# Nanobody design review: the DUF4242 domain-containing protein from Pseudoxanthomonas

Target sequence: MPRYIIERKFPTGLNIPMNEVGARACLGVVATNAKEGVTWVHSYVSTDKSSTFCVYDGPDPEAIRRAAGDNNLPLERITQVNVLAPYFYR

Starting nanobody, numbered sequentially along the chain: DVQLVESGGGLVQAGGSLRLSCAASGFTSSLGNMYWGRQAPGKGREWVSGISYSGGYTAYASSVKGRFTISRDNAKNTLYLQMNNLKPEDTALYYCARFTYDRRDRNLVVYWGQGTQVTVSS

A model of the two together, with the target as the first chain:
């Protein structure tokens, strides 16, 4: 399954409640992504919260864009990636 | 701008049923994930139930699980809460909410409705 990095911008800092509301919203995103064949692996959030870098597995960029639209989430850039880890040489 | 208006509240005896509706007005390509909350007199807001855009994921607070059913009709931009086997502790102002990205704010925002009162008598 191809892997993608999805960049999103939140200039004033990502506003997600650190409570059950926020957690349930994330689970809703997982379910909506799955409808498009997209799996949320995890995300990185910049220290100032102004950017997110979501790691998704999905069939193609079109599925990633549909998932973002279905969730009403911003999408700055989609980059297809491969994993590089310290043991790749072995 | 999207506006949220709840309806269907009222006075009901314990064990009874009510169906709440939340109509969303204003054009948007997606309402995103939505949920119901409630606030009893003198208490803070409590999350009750949530539903994903597709309707494929639903979740409930433990206090209402098995008695309440959330659903949505995306063609009508309407969110529903079917409440069965109501108890006096379910007495509260019920409101729908939308947690979604707002392009003007360029951030995630919670939009609340005005609420509809549910009163369950013993």
């Amino acid at each position: 399954m191809p892997r993608y990095i999805i960049e999103r911008k939140f200039p004033t800092g990502l506003n997600i409640p650190m409570n059950e509301v926020g957690a349930r919203a994330c689970l809703g995103v997982v379910a909506t992504n799955a409808k498009e064949g997209v799996t949320w692996v995890h995300s990185y959030v910049s220290t100032d919260k102004s950017s997110t870098f979501c790691v998704y597995d999905g069939p193609d960029p079109e599925a990633i864009r549909r998932a973002a639209g279905d969730n009403n989430l911003p999408l700055e850039r989609i980059t297809q990636v491969n994993v590089l880890a310290p043991y790749f040489y072995r | 701008d999207v506006q949220l208006v709840e309806s269907g509240g009222g006075l009901v005896q314990a064990g009874g049923s009510l169906r709440l509706s939340c109509a969303a007005s204003g054009f948007t390509s997606s309402l995103g994930n939505m949920y119901w909350g409630r606030q009893a007199p003198g208490k803070g807001r409590e999350w009750v139930s949530g539903i994903s855009y597709s309707g494929g994921y639903t979740a409930y607070a433990s206090s209402v699980k098995g008695r309440f059913t959330i659903s949505r009709d995306n063609a009508k931009n309407t969110l529903y809460l079917q409440m069965n086997n109501l108890k006096p502790e379910d007495t509260a102002l019920y409101y729908c909410a939308r947690f979604t990205y707002d392009r003007r704010d360029r951030n995630l925002v919670v939009y609340w409705g005005q609420g509809t009162q549910v009163t369950v008598s013993s």

All structures here are modelled, so every effect on binding is a prediction, not a measurement.

## 1. Tyr53Trp and Arg106Asn

Summary for Tyr53Trp with Arg106Asn: a large predicted setback against the starting design. Binder Tyr53, in CDR2, rests against target Asp70, and Arg106, in CDR3, against target Pro11. The mutant cannot be placed reliably on the target, so there are no new contacts to show which replacement is responsible.

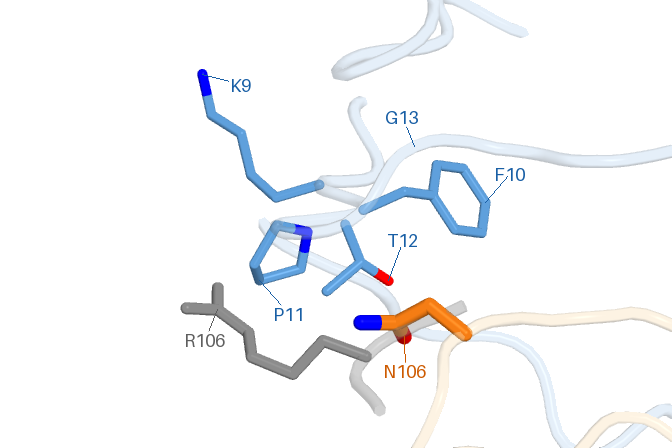
Arg106Asn beside target Lys9 to Gly13, with the old side chain gray, the new one orange and the target's residues blue. Only one of the repeated predictions is pictured each time, with dashes for its possible hydrogen bonds; a bond that most other predictions lack is treated as absent in the text.

## 2. Ser54Asn

Ser54Asn yields a binder predicted to grip the target less firmly than the current lead, still the starting design. CDR2 Ser54 only grazes target Thr32 and Lys35, and the mutant's placement is uncertain. The larger amide may fit poorly beside this helix, though such light contacts do not establish a cause.

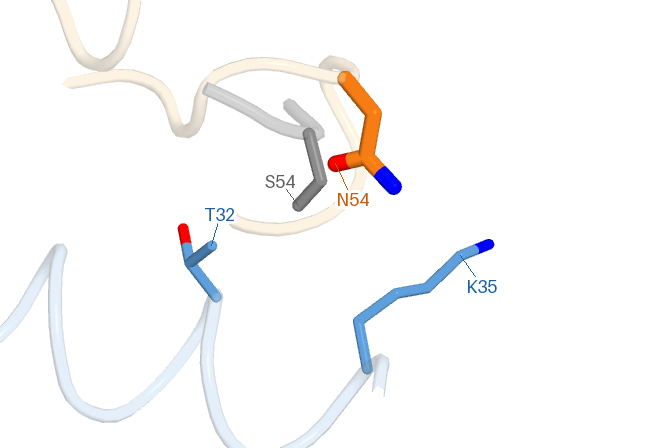
Ser54Asn beside target Thr32 and Lys35.

## 3. Phe99Tyr and Thr100Ser

What Phe99Tyr with Thr100Ser produces is much weaker predicted binding. In the binder's CDR3, Phe99 lies against target Ile16, Pro17 and Ala25, while Thr100 hydrogen-bonds to target Asn72. No dependable pose emerges for the mutant. Tyrosine may push a hydroxyl into a nonpolar patch, or serine may hold the bond less steadily without threonine's methyl group.

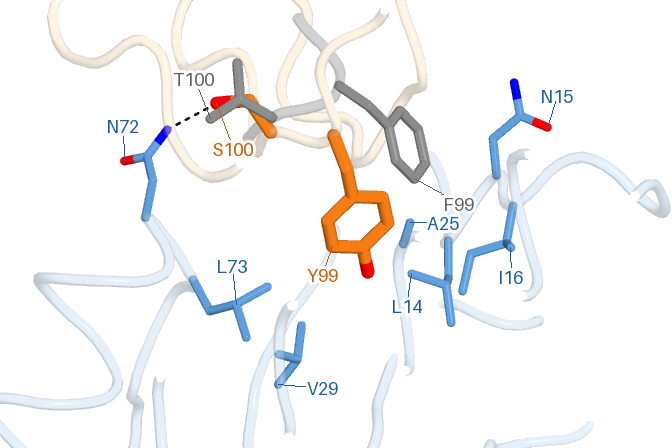
Phe99Tyr and Thr100Ser among target residues including Ile16, Ala25 and Asn72.

## 4. Asn33His and Asp105Ile

Note on Asn33His with Asp105Ile: predicted binding goes up, and both are carried forward in the current lead. CDR1 Asn33 touches target Gly28 and hydrogen-bonds to the Ala25 backbone. Histidine instead lies across target Gly28 and Val29 and bonds to Asn71, plausibly because its ring offers both a flat face and polar nitrogens.

CDR3 position 105 only brushes target Thr12 before and after. The contacts point toward histidine, but removing aspartate's charge could also matter, so the credit stays with the pair.

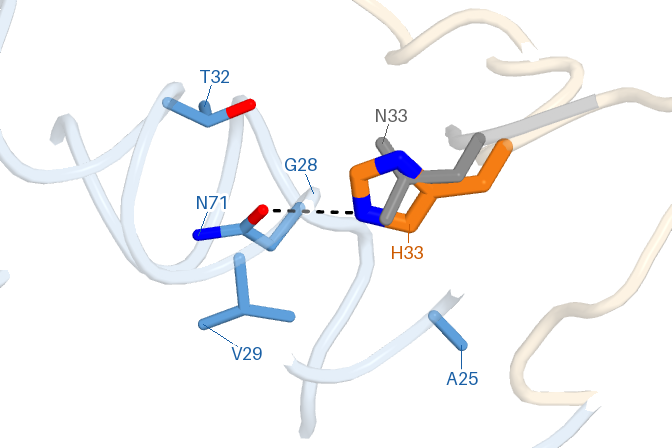
Asn33His beside target Ala25, Gly28, Val29, Thr32 and Asn71.

## 5. Tyr35Asp

The short version for Tyr35Asp: much better expected binding, and the replacement joins the current lead. CDR1 Tyr35 leans on target Val21, whereas aspartate makes no lasting target contact.

The gains appear elsewhere: binder Ser29 hydrogen-bonds to target Asn72, and binder Ser30 and Ser52 settle against target Asp70 and Gly28, respectively. Some packing is lost, between binder Trp47, Tyr57 and Tyr101 and target Glu20, Ala31 and Asn72, respectively. A reasonable inference is that removing the bulky ring lets CDR1 seat more favorably.

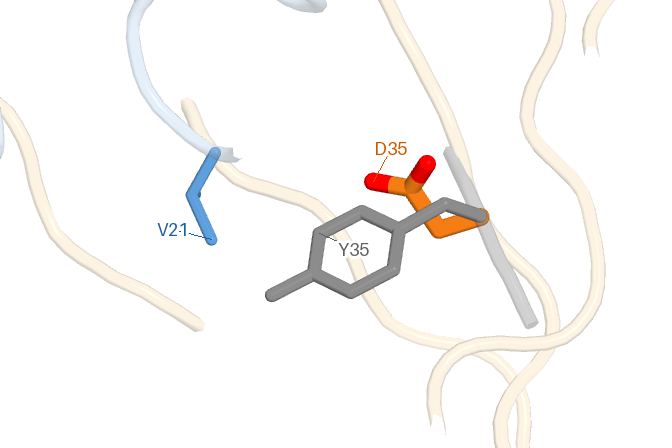
Tyr35Asp beside target Val21.

## 6. Ser30Asn and Asn107Gln

Summary for Ser30Asn with Asn107Gln: a large predicted setback. At CDR1 position 30, the hydrogen bond moves from the backbone of target Asp70 to that of Gly69. In CDR3, Gln107 keeps asparagine's bonds to target Thr12 and Gly13 but loses the backbone bond to Asn15 and the packing against Leu14 and Asn15. Either longer side chain may overshoot closely spaced partners.

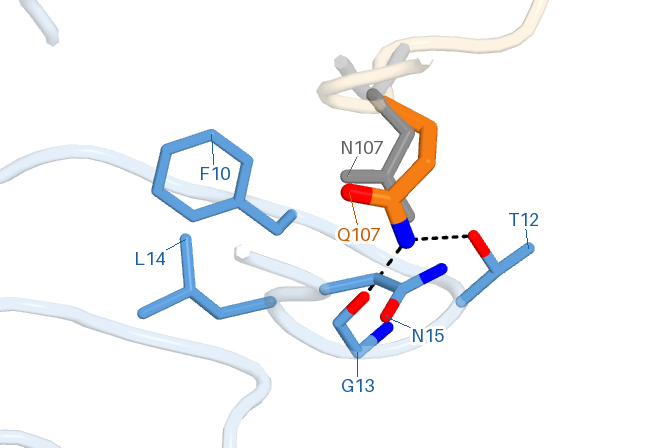
Asn107Gln beside target Phe10 and Thr12 to Asn15.

## 7. Gly56Tyr and Arg106Met

Gly56Tyr with Arg106Met yields a binder predicted to grip far less firmly than the current lead. CDR2 Gly56 hardly reaches target Ala31, while tyrosine packs against both Ala31 and Lys35. Binder Met106 keeps the contact with target Pro11. However, binder Ser29 and Ser30 lose their bonds to target Asn72 and Asp70, suggesting that the added packing does not make up for a disturbed CDR1.

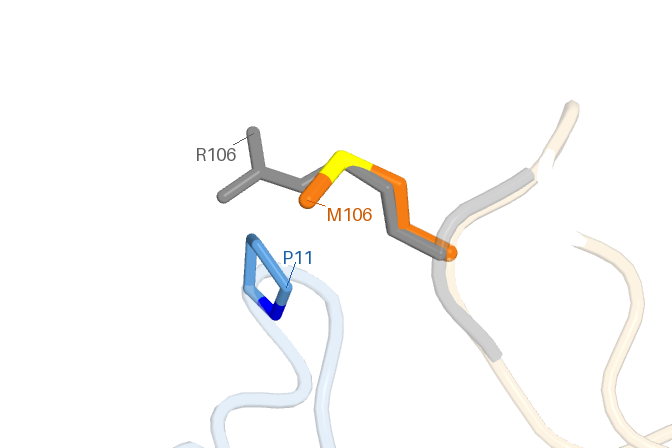
Arg106Met beside target Pro11.

## 8. Tyr53Gln and Arg106Glu

What Tyr53Gln with Arg106Glu produces is much weaker modelled binding. In the current lead, Tyr53 lies against target Thr32 and Asp70, and its backbone bonds to Thr32. Glutamine merely skims Asp70, and binder Ser30 loses its hold there too. Binder Glu106 still meets target Pro11 despite the reversed charge. Losing the aromatic ring is a plausible cause, though the charge may contribute.

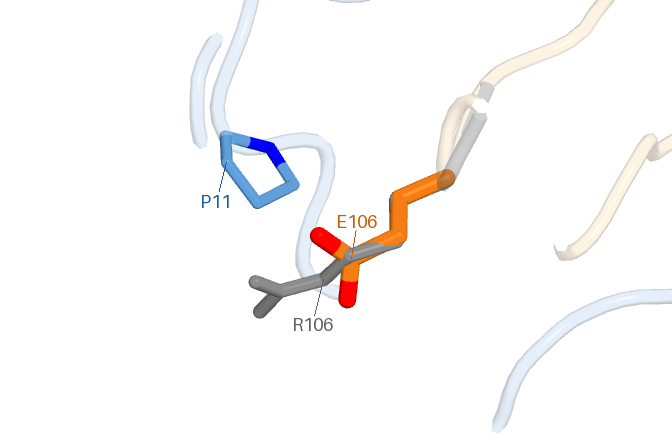
Arg106Glu beside target Pro11.

## 9. Ser30Asn

Note on Ser30Asn alone: predicted binding goes down sharply. Asparagine keeps serine's contacts with target Asp70 and adds a bond to the Gly69 backbone. In CDR2, however, Ser54 lets go of target Thr32, and Tyr57 of target Gly28. Accommodating the larger residue seems to unseat the neighboring loop. This replacement could also account for mutant 6, leaving the effect of Asn107Gln unresolved.

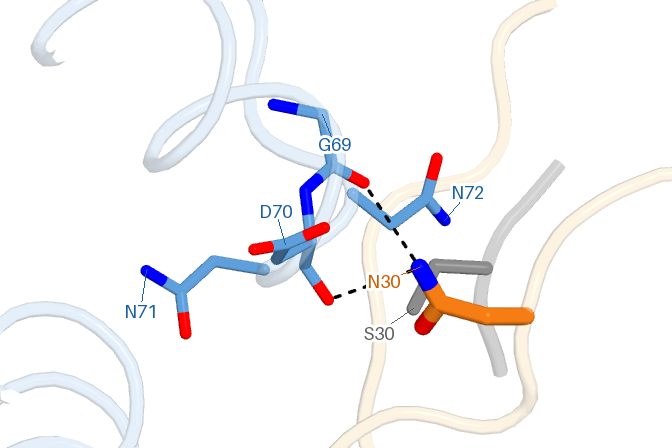
Ser30Asn beside target Gly69 to Asn72.

## 10. Gly32Ser

The short version for Gly32Ser: much worse expected binding. CDR1 Gly32 makes only glancing contact with target Asp70 and Asn71, and serine finds no steady partner. Binder Ser29 and Ser30 lose their hydrogen bonds, although binder Leu31 now reaches target Asp70. Glycine may allow a loop shape that serine disfavors.

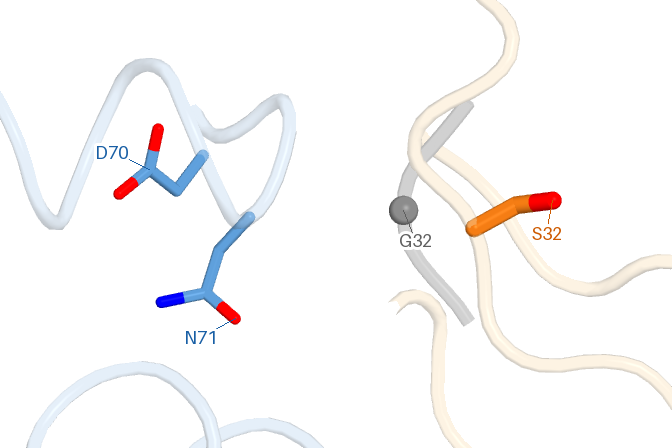
Gly32Ser beside target Asp70 and Asn71.

## 11. Leu108Trp

Summary for Leu108Trp: a large computed setback. CDR3 Leu108 nestles against target Leu14 and Asn15, and its backbone hydrogen-bonds to Asn15. The mutant has no trustworthy pose to inspect, but the rigid indole may be too large to fit beside this target loop.

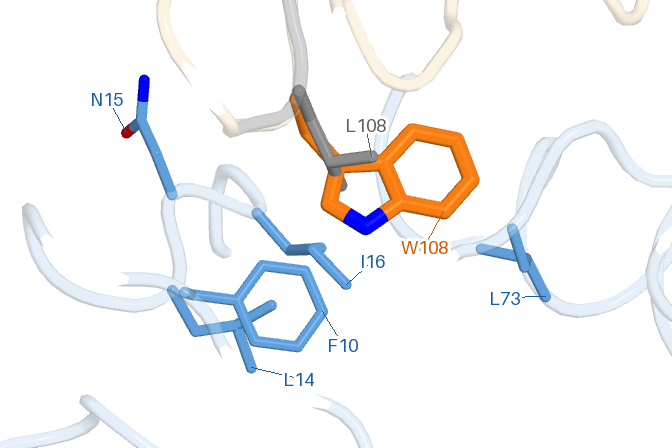
Leu108Trp beside target Phe10, Leu14, Asn15, Ile16 and Leu73.

## 12. Ser29Thr and Asn107Val

Ser29Thr with Asn107Val yields a binder expected to grip far less firmly than the current lead. CDR1 Ser29 bonds to target Asn72, and CDR3 Asn107 to target Thr12 and the backbones of Gly13 and Asn15. Valine's side chain cannot hydrogen-bond, while threonine retains a hydroxyl. That makes valine the likelier cause, but the mutant cannot be confidently positioned and neither replacement is tested alone.

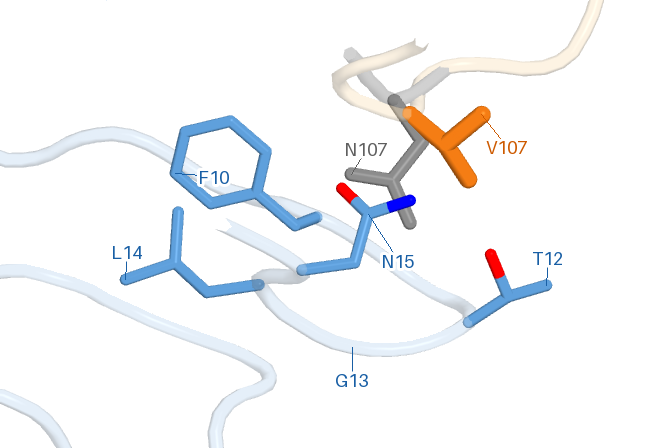
Asn107Val beside target Phe10 and Thr12 to Asn15.

## 13. His33Ser and Arg106Phe

What His33Ser with Arg106Phe produces is much weaker predicted binding. In the current lead, His33 only brushes target Arg24, Ala25 and Gly28, and serine brushes just Ala25. Binder Phe106 stays against target Pro11. Elsewhere, binder Ser30 and Ser52 part from target Asp70 and Gly28. Histidine may help support the loops, but the local contacts do not explain so large a drop.

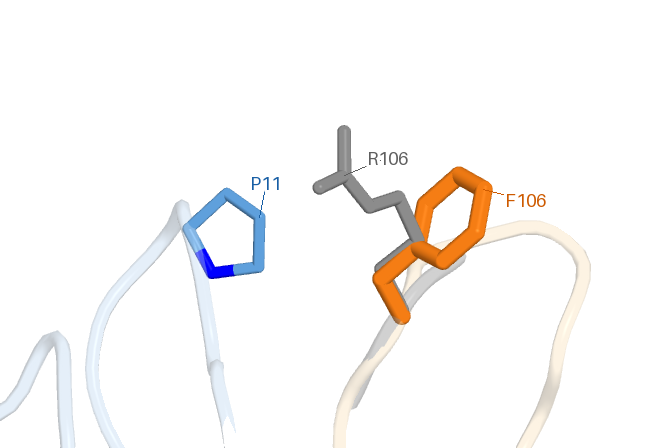
Arg106Phe beside target Pro11.

## 14. Ser52Tyr and Arg106Met

Note on Ser52Tyr with Arg106Met: modelled binding goes down steeply. At CDR2 position 52, tyrosine keeps serine's contact with target Gly28, adds Thr32 and bonds to Asn71. Binder Met106 remains on target Pro11. The whole binder shifts, however, and its Ser29 and Ser30 lose their hydrogen bonds. The new ring may act as a wedge against the target helix.

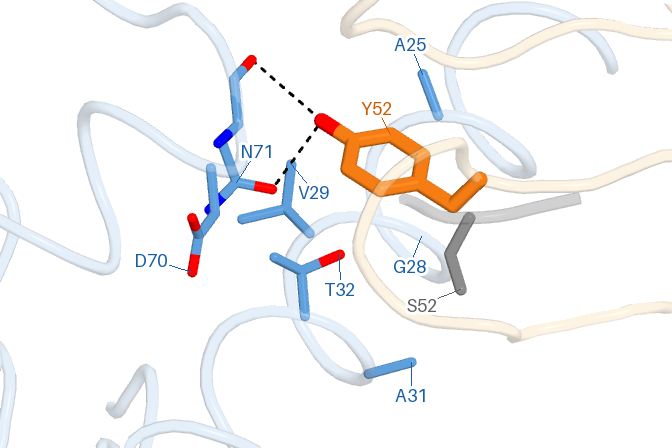
Ser52Tyr among target residues including Gly28, Thr32 and Asn71.

## 15. Tyr53Trp and Tyr101Phe

The short version for Tyr53Trp with Tyr101Phe: much worse expected binding. CDR3 Phe101 preserves tyrosine's packing against target Phe10 and Pro74 and its backbone bond to Asn72. Binder Trp53 loses steady contact with target Thr32 and Asp70, and the bonds from binder Ser29 and Ser30 disappear. This suggests a poorly fitting indole, without proving that the hydroxyl at 101 is dispensable.

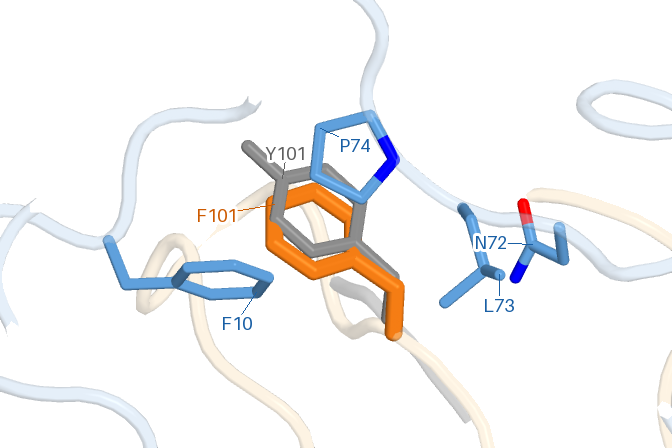
Tyr101Phe beside target Phe10, Asn72, Leu73 and Pro74.

## 16. Tyr53Leu and Arg106Leu

Summary for Tyr53Leu with Arg106Leu: a large predicted setback. Binder Leu53 gives up tyrosine's hold on target Thr32 and only grazes Gly69, Asp70 and Asn72. Binder Leu106 still meets target Pro11, while binder Ser29 and Ser30 again lose their bonds. A branched aliphatic group may substitute poorly for the flat ring at 53, although losing arginine could matter too.

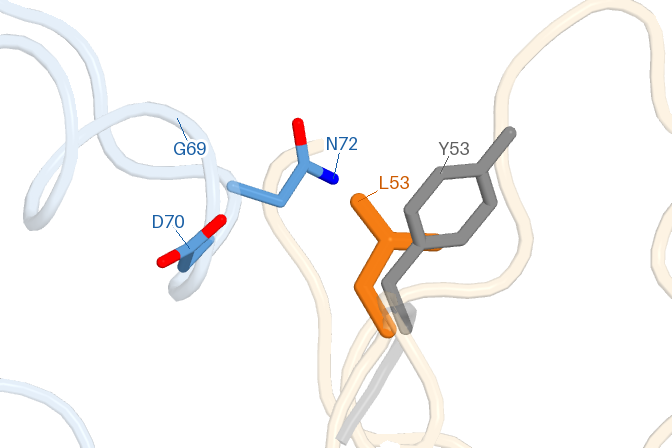
Tyr53Leu beside target Gly69, Asp70 and Asn72, with the old binder laid onto the new pose.

## The best design

Mutant 5 ranks best overall, carrying Asn33His, Tyr35Asp and Asp105Ile. It is predicted to bind far better than the starting design, and its interface is modelled with moderate confidence.

Final sequence: DVQLVESGGGLVQAGGSLRLSCAASGFTSSLGHMDWGRQAPGKGREWVSGISYSGGYTAYASSVKGRFTISRDNAKNTLYLQMNNLKPEDTALYYCARFTYDRRIRNLVVYWGQGTQVTVSS

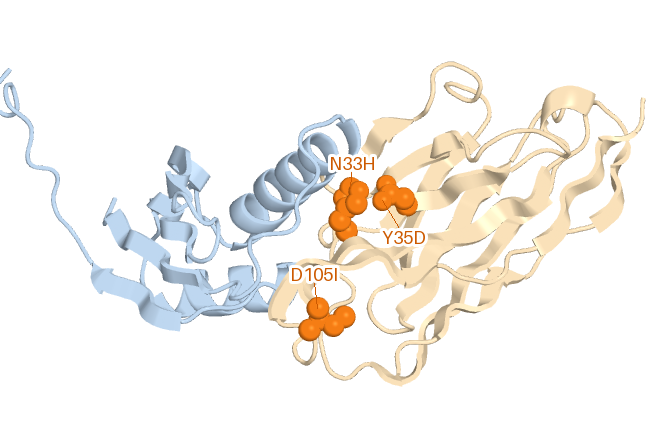
The whole final complex, with the target pale blue, the binder pale orange and the side chains that differ from the start as orange spheres.

## What this target wants

The predictions favor a CDR3 that combines nonpolar packing with short polar side chains. Binder Phe99 covers target Ile16, Pro17 and Ala25, the ring of binder Tyr101 meets target Phe10 and Pro74, and binder Leu108 fits beside target Leu14 and Asn15. Binder Thr100 bonds to target Asn72, while the amide of binder Asn107 engages the target loop from Thr12 to Asn15.

In CDR1 and CDR2, they favor small residues at 29, 30, 32, 52 and 54, with glycine at 32 and serine at the others, alongside a Tyr53 that spans target Thr32 and Asp70. Aspartate is strongly preferred to tyrosine at binder position 35, apparently through an indirect effect. Binder His33 and Ile105 are supported only as a pair. Binder Arg106 is worth keeping, though it is never replaced alone and several side chains can reach target Pro11.

The predictions argue against added bulk at binder positions 30, 32, 54 and 108, and less directly at 52 and 56. They also argue against buying a new local contact at the cost of CDR1's bonds to target Asp70 and Asn72, or CDR2's hold on target Thr32.